Engineer: The target is a septal ring lytic transglycosylase RlpA family lipoprotein from Nitriliruptoria, possibly just one domain.

Target sequence: MPRPGRQDNTGRGGSARVRGRRTACGTVFDPAELTLASRELKCGTRVRITGPTAASVDATVTDWAPAEWTGRRFDLSQATFESIHHLGAGVIDVTVTVRD

Starting binder: GRYIGEYTNPKGFKIKYRINEPPRDLAPEDVVYVNFYIQLKRGDKIEPLDLSLNVEKSKKKKEIKEAIEFLKKAVDENLSKEEIEKTIEKIFSQ

Here is the predicted structure of the unmutated complex.
Amino acid sequence: MPRPGRQDNTGRGGSARVRGRRTACGTVFDPAELTLASRELKCGTRVRITGPTAASVDATVTDWAPAEWTGRRFDLSQATFESIHHLGAGVIDVTVTVRD
Amino acid sequence: GRYIGEYTNPKGFKIKYRINEPPRDLAPEDVVYVNFYIQLKRGDKIEPLDLSLNVEKSKKKKEIKEAIEFLKKAVDENLSKEEIEKTIEKIFSQ
């Protein structure tokens, strides 16, 4: 039997700060909601995000970001970022696992 | 990305911007993704600032033009990062 869906989606994650703007998924960005932006995952994808301390949080993909040249793979809402690391870090290594 | 623009002011500070259309299967809303990169003088250092937004496609020409004109002034006047972020957010929230 194949192992349950383990996916290697690691990269740098930052926090998104813009409030009130419309996302690529048709939502209004709210930094207090558990969300993230990805260039690779479809709107509405549920994920578990694990930070460098092994703390984790479940969140929903709601936007298409960040630009590749930033060196980041994901942008997390403030609530998502704070659930797994202190905001002062700015950018952290994360592993994102799709949950369905 | 799909489009890259660049401006260097008379003092040599750069503004770069890029406009991409997200793939429809990943981002069904009719938006374009806009990145701005600007260089600000902070004492003896050049401090970069990057800003990213999804912008309604129907509004992109007007709002992006306003943002670029504002960013030229922001670099020339050496505005604070906070003022720049607030003004950009306001331009794209109309």
């Amino acid at each position: 039997m194949p192992r349950p869906g383990r996916q290697d989606n690691t990269g740098r994650g930052g926090s998104a700060r813009v409030r009130g703007r419309r996302t690529a998924c048709g939502t209004v960005f709210d930094p207090a909601e558990l969300t993230l932006a990805s260039r690779e995952l479809k709107c509405g994808t549920r994920v578990r995000i694990t930070g460098p301390t092994a703390a984790s949080v479940d969140a929903t993909v709601t936007d298409w970001a960040p630009a590749e040249w930033t060196g980041r793979r994901f942008d997390l809402s403030q609530a998502t970022f704070e659930s797994i690391h202190h905001l002062g870090a700015g950018v952290i290594d994360v592993t994102v696992t799709v949950r369905d | 990305g799909r489009y890259i623009g660049e401006y260097t002011n008379p003092k040599g500070f750069k503004i770069k911007y890029r406009i991409n259309e997200p793939p429809r299967d990943l981002a069904p809303e009719d938006v374009v993704y806009v990145n701005f990169y600007i260089q600000l003088k902070r004492g003896d250092k050049i401090e970069p600032l990057d800003l990213s937004l999804n912008v309604e496609k129907s509004k992109k020409k007007k709002e992006i033009k306003e943002a670029i004109e504002f960013l030229k002034k922001a670099v020339d006047e050496n505005l604070s990062k906070e003022e720049i972020e607030k003004t950009i957010e306001k331009i794209f929230s109309q």

Analyst: All structures and outcomes here are computer predictions, with no binding measurements behind them.

Engineer: Consider arginine 18 to glutamate and tyrosine 33 to phenylalanine in the binder. Arg18 rests on target Trp69; Tyr33 covers target Trp64 through Ala67 and hydrogen-bonds to Ala67's backbone. Does binding rise, fall or hold?

Analyst: Predicted binding rises sharply, making this our template for further mutations. Glu18 hydrogen-bonds to Trp69, Phe33 keeps the packing, and binder Asp50 gains a salt bridge to target Arg72. The hydroxyl seems dispensable, though either mutation could explain the gain.

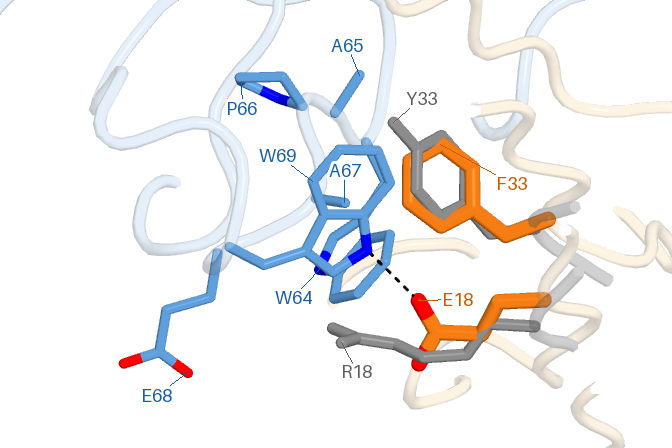
Arginine 18 to glutamate and tyrosine 33 to phenylalanine near target Trp64 through Trp69, with old side chains gray, new ones orange and the target blue. Each close-up shows one of several predicted models, with close polar atoms joined by dashes; the description keeps to bonds found in a majority of the models.

Engineer: Could phenylalanine 36 to proline with glutamate 85 to aspartate tighten the hold? Phe36 grazes target Trp69; Glu85 lies against target Arg17 and Val18.

Analyst: No, the predicted hold is far looser, with no reliable pose. Proline may disrupt the binder's third strand.

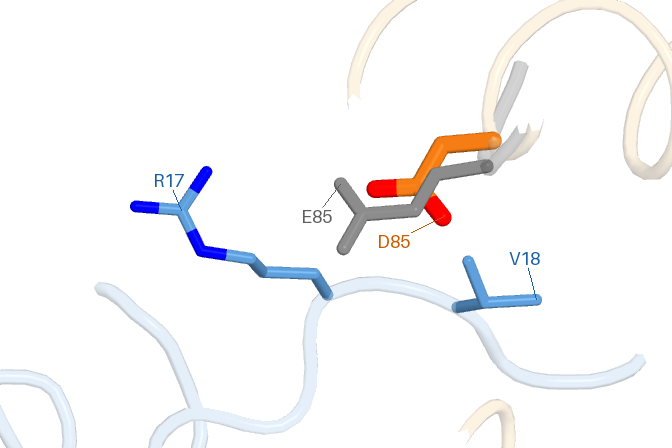
Glutamate 85 to aspartate, overlaid on the template's pose, near target Arg17 and Val18.

Engineer: Claim: proline 23 to isoleucine, glutamate 29 to lysine and glutamate 85 to asparagine make a better binder. Pro23 touches target Trp64, Glu29 target Ala24 and Gly26, and Glu85 target Arg17 and Val18. Agree?

Analyst: Disagree; predicted binding is far worse and the placement uncertain. Losing two acids may suit this arginine-rich surface poorly.

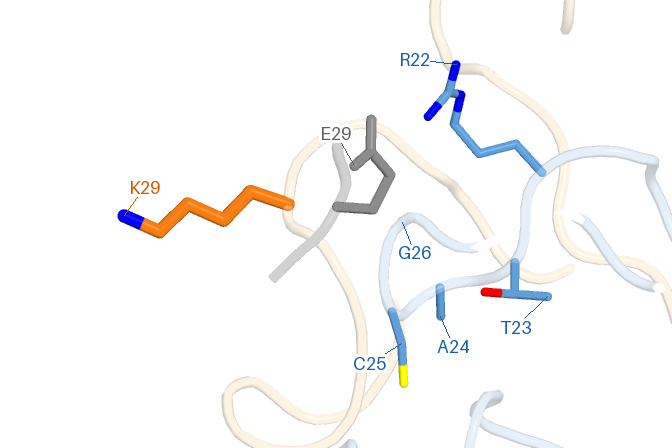
Glutamate 29 to lysine, overlaid on the template's pose, near target Arg22 through Gly26.

Engineer: I'm tempted to skip asparagine 20 to glutamate, asparagine 35 to histidine and glutamate 89 to asparagine. Asn20 has no steady contact, Asn35 meets target Ala67 and Trp69, and Glu89 brushes target Arg17 and Val18. Would I miss a better binder?

Analyst: Yes, it is predicted to bind better and becomes the template. On the target, Glu20 pairs with Arg39 and touches Trp64, His35 adds Pro66 packing and a hydrogen bond to Ala67's backbone, and Asn89 hydrogen-bonds to Arg21. Each plausibly helps.

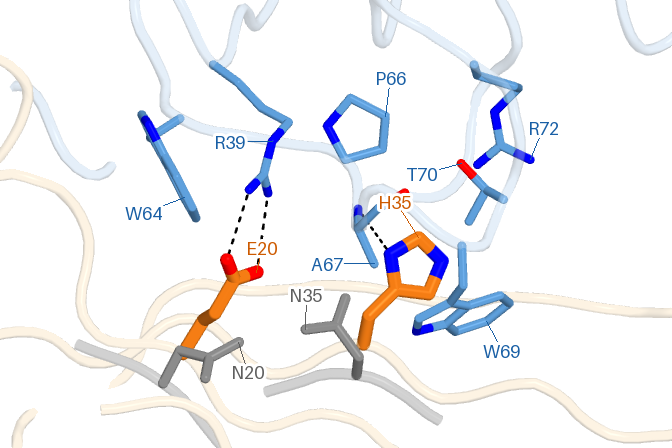
Asparagine 35 to histidine and asparagine 20 to glutamate, with target Arg39, Trp64, Pro66, Ala67 and Trp69.

Engineer: Does proline 22 to glutamate with asparagine 54 to proline improve affinity? Pro22 rests on target Trp64; Asn54 hydrogen-bonds to target Asp63 and Trp64's backbone.

Analyst: No, predicted affinity is far poorer, and no clear pose emerges. Proline cannot donate those hydrogen bonds, which may contribute.

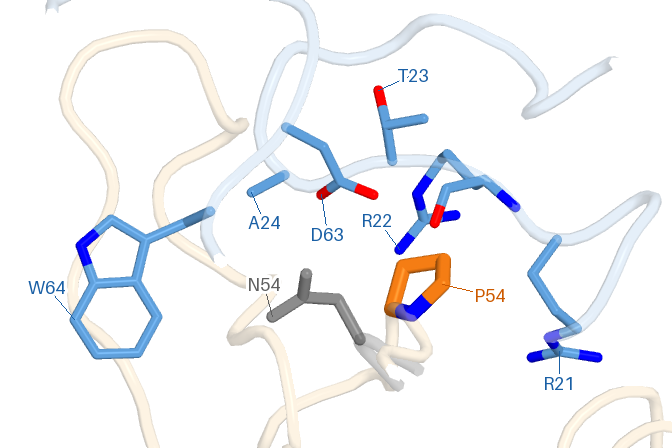
Asparagine 54 to proline, overlaid on the template's pose, near target Asp63 and Trp64.

Engineer: Consider proline 23 to leucine and valine 31 to glutamine, which contact target Trp64 and Ala24 respectively. Which way does binding move?

Analyst: Far down, in the prediction. Leu23 still reaches Trp64, but Gln31 only skims target Arg22 through Ala24, and binder Asn89 loses its bond to target Arg21. A compact nonpolar residue probably fits Ala24 better.

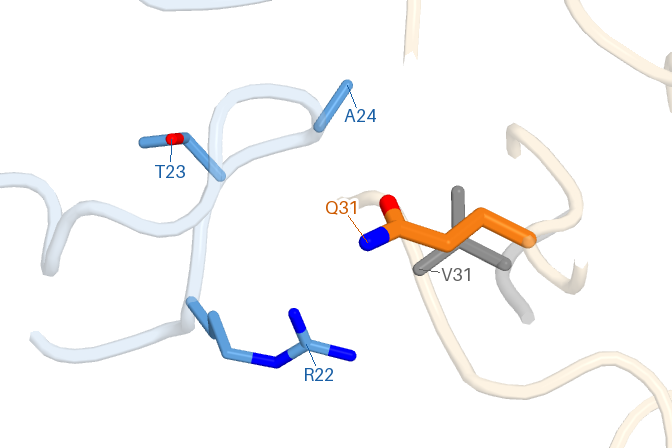
Valine 31 to glutamine beside target Arg22, Thr23 and Ala24.

Engineer: Could glutamate 18 to valine with proline 23 to glutamine grip harder? Glu18 both touches and hydrogen-bonds to target Trp69; Pro23 sits against target Trp64.

Analyst: Yes, the modelled hold is tighter, so this becomes the template. Val18 lies against Trp69, Gln23 hardly touches Trp64, and binder Pro28 gains contact with target Cys25. Nonpolar contact apparently suffices at 18, but I can't divide the credit.

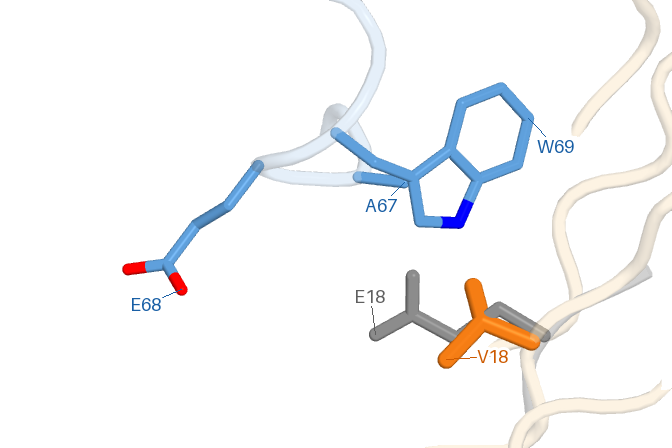
Glutamate 18 to valine beside target Ala67, Glu68 and Trp69.

Engineer: Claim: lysine 16 to arginine, glutamate 20 to asparagine and serine 52 to aspartate beat the template. Lys16 touches target Trp69, Glu20 pairs with target Arg39, and Ser52 makes backbone hydrogen bonds with target Ala16 and Val18. Agree?

Analyst: Disagree; computed binding is far worse, without a trustworthy pose. Asn20 cannot form the salt bridge, and Asp52 may disturb the backbone pairing.

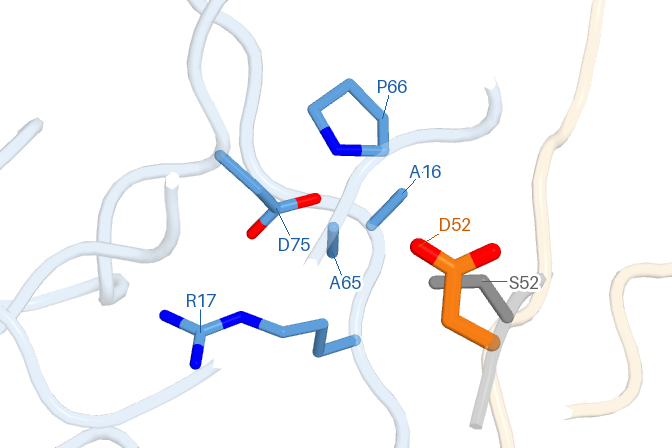
Serine 52 to aspartate near target Ala16, Arg17 and Asp75.

Engineer: Would I miss anything by dropping leucine 26 to tryptophan, alanine 27 to arginine and proline 28 to alanine? On the target, Leu26 contacts Glu40, Lys42 and Trp64, Ala27 grazes Ala24 and Trp64, and Pro28 meets Cys25 and Cys43.

Analyst: No, predicted binding collapses and the pose is unresolved. Added bulk and the lost proline could distort this binder loop.

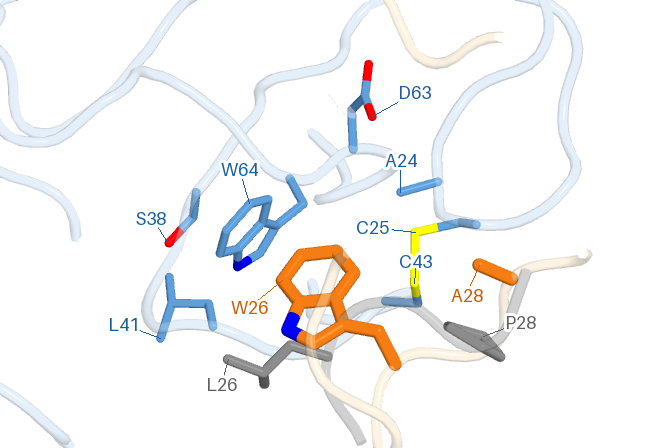
Leucine 26 to tryptophan and proline 28 to alanine near target Cys25, Cys43 and Trp64.

Engineer: Do lysine 16 to methionine, proline 22 to isoleucine and lysine 60 to glutamate improve affinity? Lys16 touches target Trp69, Pro22 target Trp64, and Lys60 nothing consistently.

Analyst: No, expected affinity is much poorer. Both tryptophan contacts survive and Glu60 stays clear, but binder Glu20 loses target Arg39, and binder Glu29 loses its backbone bond to target Ala24. Perhaps proline keeps the intervening loop in shape.

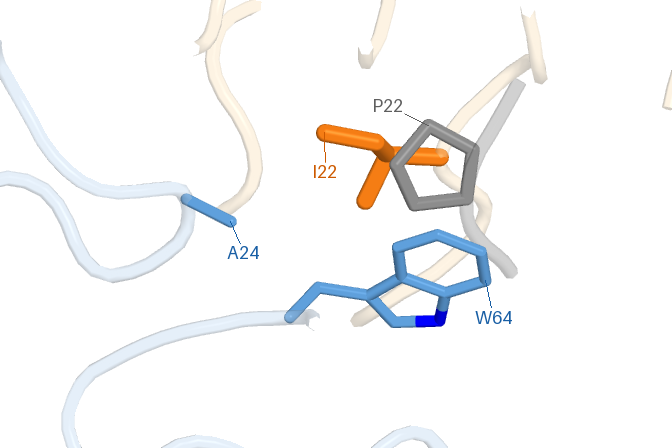
Proline 22 to isoleucine near target Ala24 and Trp64.

Engineer: Consider arginine 2 to glutamate with lysine 16 to arginine. Arg2 pairs with target Glu68 but sits near the like-charged target Arg39; Lys16 touches target Trp69. Up, down or level?

Analyst: Predicted binding goes down. Arg16 keeps the Trp69 contact, while Glu2 faces Glu68, probably trading attraction for repulsion.

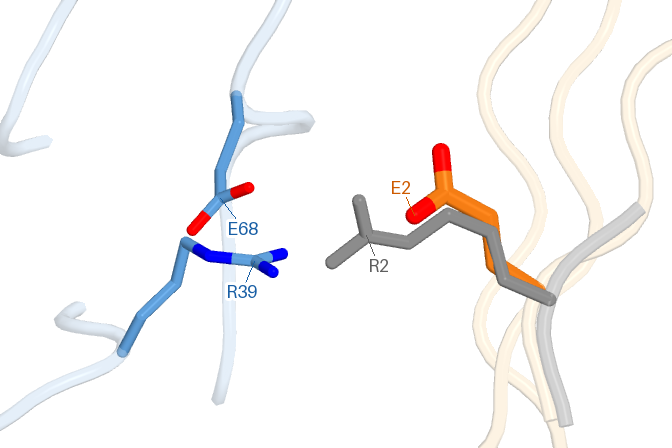
Arginine 2 to glutamate with target Arg39 and Glu68.

Engineer: Could aspartate 50 to serine with serine 52 to asparagine strengthen the hold? Asp50 pairs with target Arg72; Ser52's backbone bonds to target Ala16 and Val18.

Analyst: No, the computed hold is far looser. Asn52 adds hydrogen bonds to target Ala16 and Asp75, but the Val18 pairing and Arg72 salt bridge vanish. Those losses likely outweigh the gains.

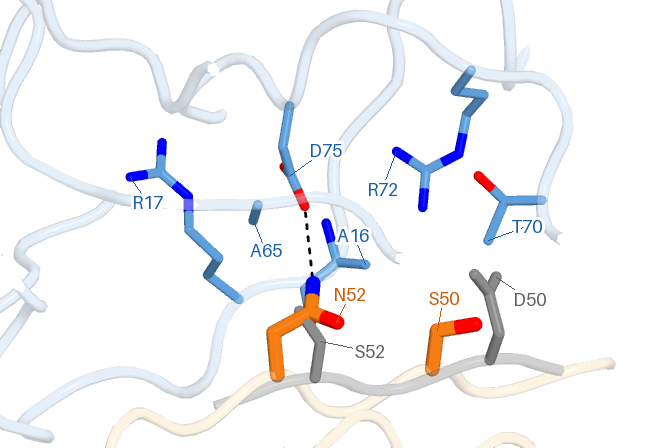
Serine 52 to asparagine and aspartate 50 to serine near target Ala16, Arg72 and Asp75.

Engineer: Claim: proline 22 to phenylalanine, glutamate 29 to phenylalanine and leucine 51 to arginine improve binding. Pro22 touches target Trp64, Glu29 now pairs with target Arg22, and Leu51 meets target Val18. Agree?

Analyst: Disagree; predicted binding is far weaker, with no dependable pose. Removing a salt bridge and putting charge against valine are both plausible causes.

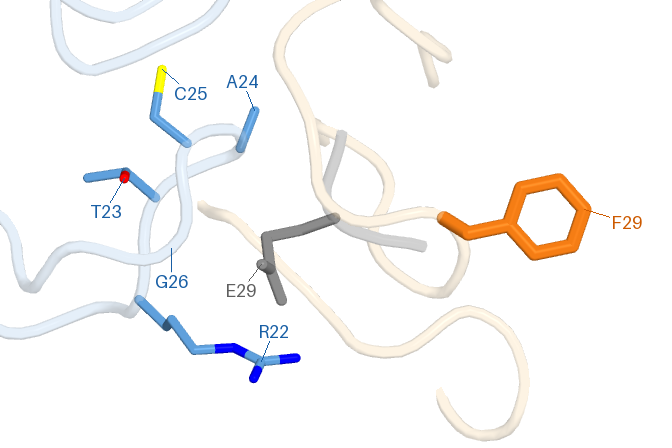
Glutamate 29 to phenylalanine, overlaid on the template's pose, near target Arg22 through Gly26.

Engineer: I'm tempted to omit phenylalanine 92 to glutamine with serine 93 to glutamine. Both hydrogen-bond to target Arg21, Phe92 through its backbone. Would I miss an improvement?

Analyst: No, modelled binding falls steeply and the placement is doubtful. Phe92's ring may help position the end of the binder's last helix.

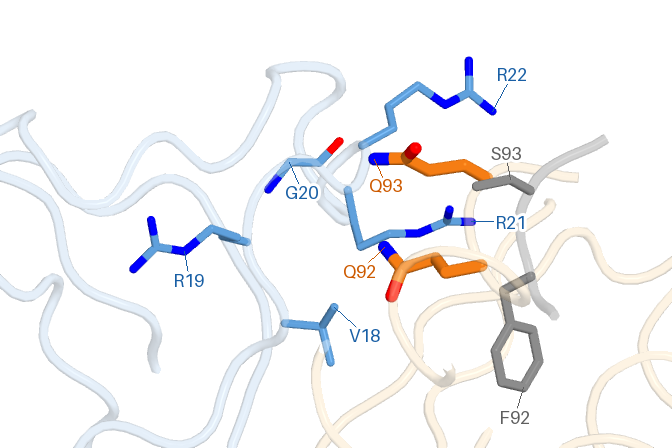
Phenylalanine 92 and serine 93 to glutamine, overlaid on the template's pose, near target Val18 through Arg22.

Engineer: Do arginine 2 to asparagine, asparagine 54 to phenylalanine and serine 93 to tryptophan raise affinity? The originals bond to target Glu68, Asp63 and Arg21 respectively.

Analyst: No, predicted affinity is far lower, with no convincing pose. Giving up these polar links together probably costs too much.

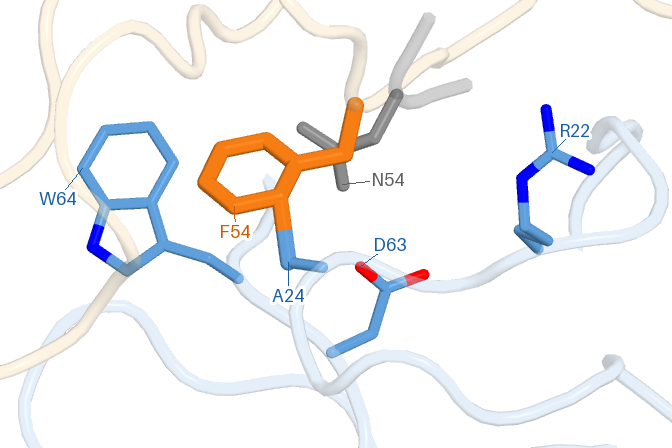
Asparagine 54 to phenylalanine near target Ala24, Asp63 and Trp64.

Engineer: Consider leucine 26 to glutamate with aspartate 50 to alanine. Leu26 lies against target Glu40, Lys42 and Trp64; Asp50 pairs with target Arg72. What happens?

Analyst: Predicted binding drops sharply, leaving the pose uncertain. Glu26 might repel Glu40, and alanine cannot pair with Arg72.

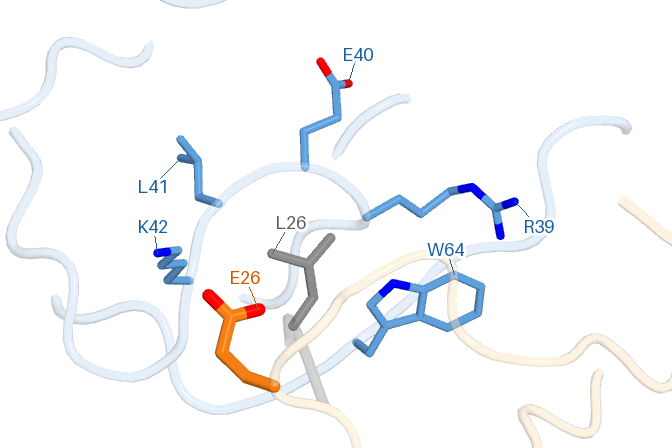
Leucine 26 to glutamate, overlaid on the template's pose, near target Glu40, Lys42 and Trp64.

Engineer: Could leucine 51 to isoleucine with phenylalanine 92 to glutamine hold tighter? Leu51 touches target Val18; Phe92's backbone bonds to target Arg21.

Analyst: No, the predicted hold is much looser. Ile51 keeps Val18, but Gln92's backbone bonds to target Arg22 instead, and binder Glu29 loses target Ala24. The binder may shift, though neither mutation is isolated.

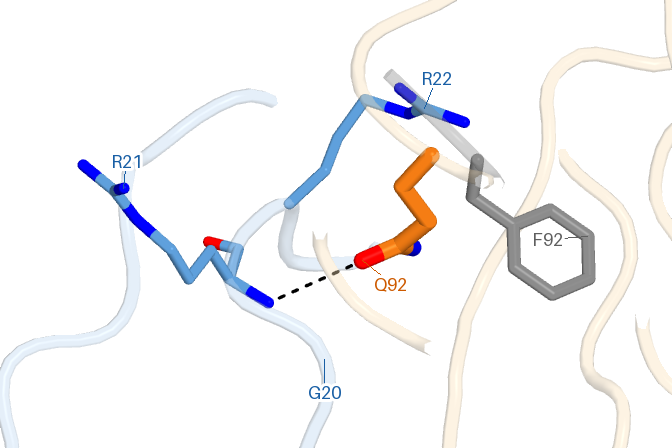
Phenylalanine 92 to glutamine, with the old binder overlaid on the new pose, near target Gly20 through Arg22.

Engineer: Which design comes out best?

Analyst: The template carrying Val18, Glu20, Gln23, Phe33, His35 and Asn89. It has a confidently modelled interface and is predicted to bind far better than the start.

Final binder: GRYIGEYTNPKGFKIKYVIEEPQRDLAPEDVVFVHFYIQLKRGDKIEPLDLSLNVEKSKKKKEIKEAIEFLKKAVDENLSKEEIEKTINKIFSQ

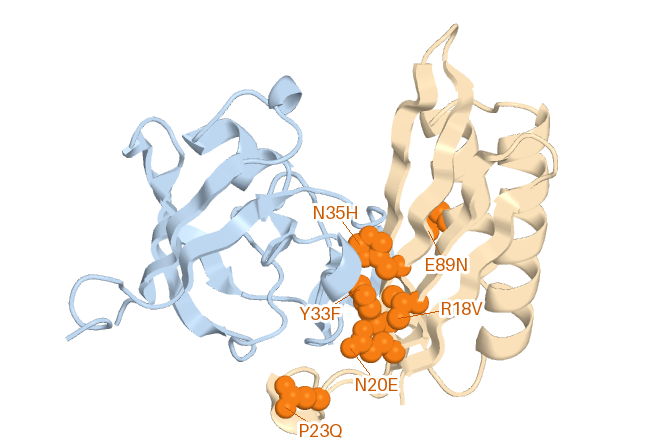
The final complex, with the target pale blue, the binder pale orange and side chains changed from the start as orange spheres.

Engineer: What does this target want?

Analyst: The predictions favor covering target Trp64 through Trp69 with rings and aliphatic surfaces: binder Pro22, Leu26 and Phe33 on Trp64, and Lys16, Val18, His35 and Tyr37 on Trp69. Nonpolar binder Pro28, Val31 and Leu51 suit target Cys43, Ala24 and Val18 respectively.

They also favor matched charges: binder Glu20, Glu29 and Asp50 opposite target Arg39, Arg22 and Arg72, and binder Arg2 opposite target Glu68. Hydrogen bonds complete the interface, from binder Ser52's backbone to target Ala16 and Val18, binder Asn54 to target Asp63, and binder Asn89, Phe92's backbone and Ser93 to target Arg21.

They disfavor prolines in the binder's strands, removing those charge pairs, replacing its Pro22 or Phe92, and adding bulk or charge at its nonpolar contacts. Since mutations always come in groups here, each single-position preference remains an inference.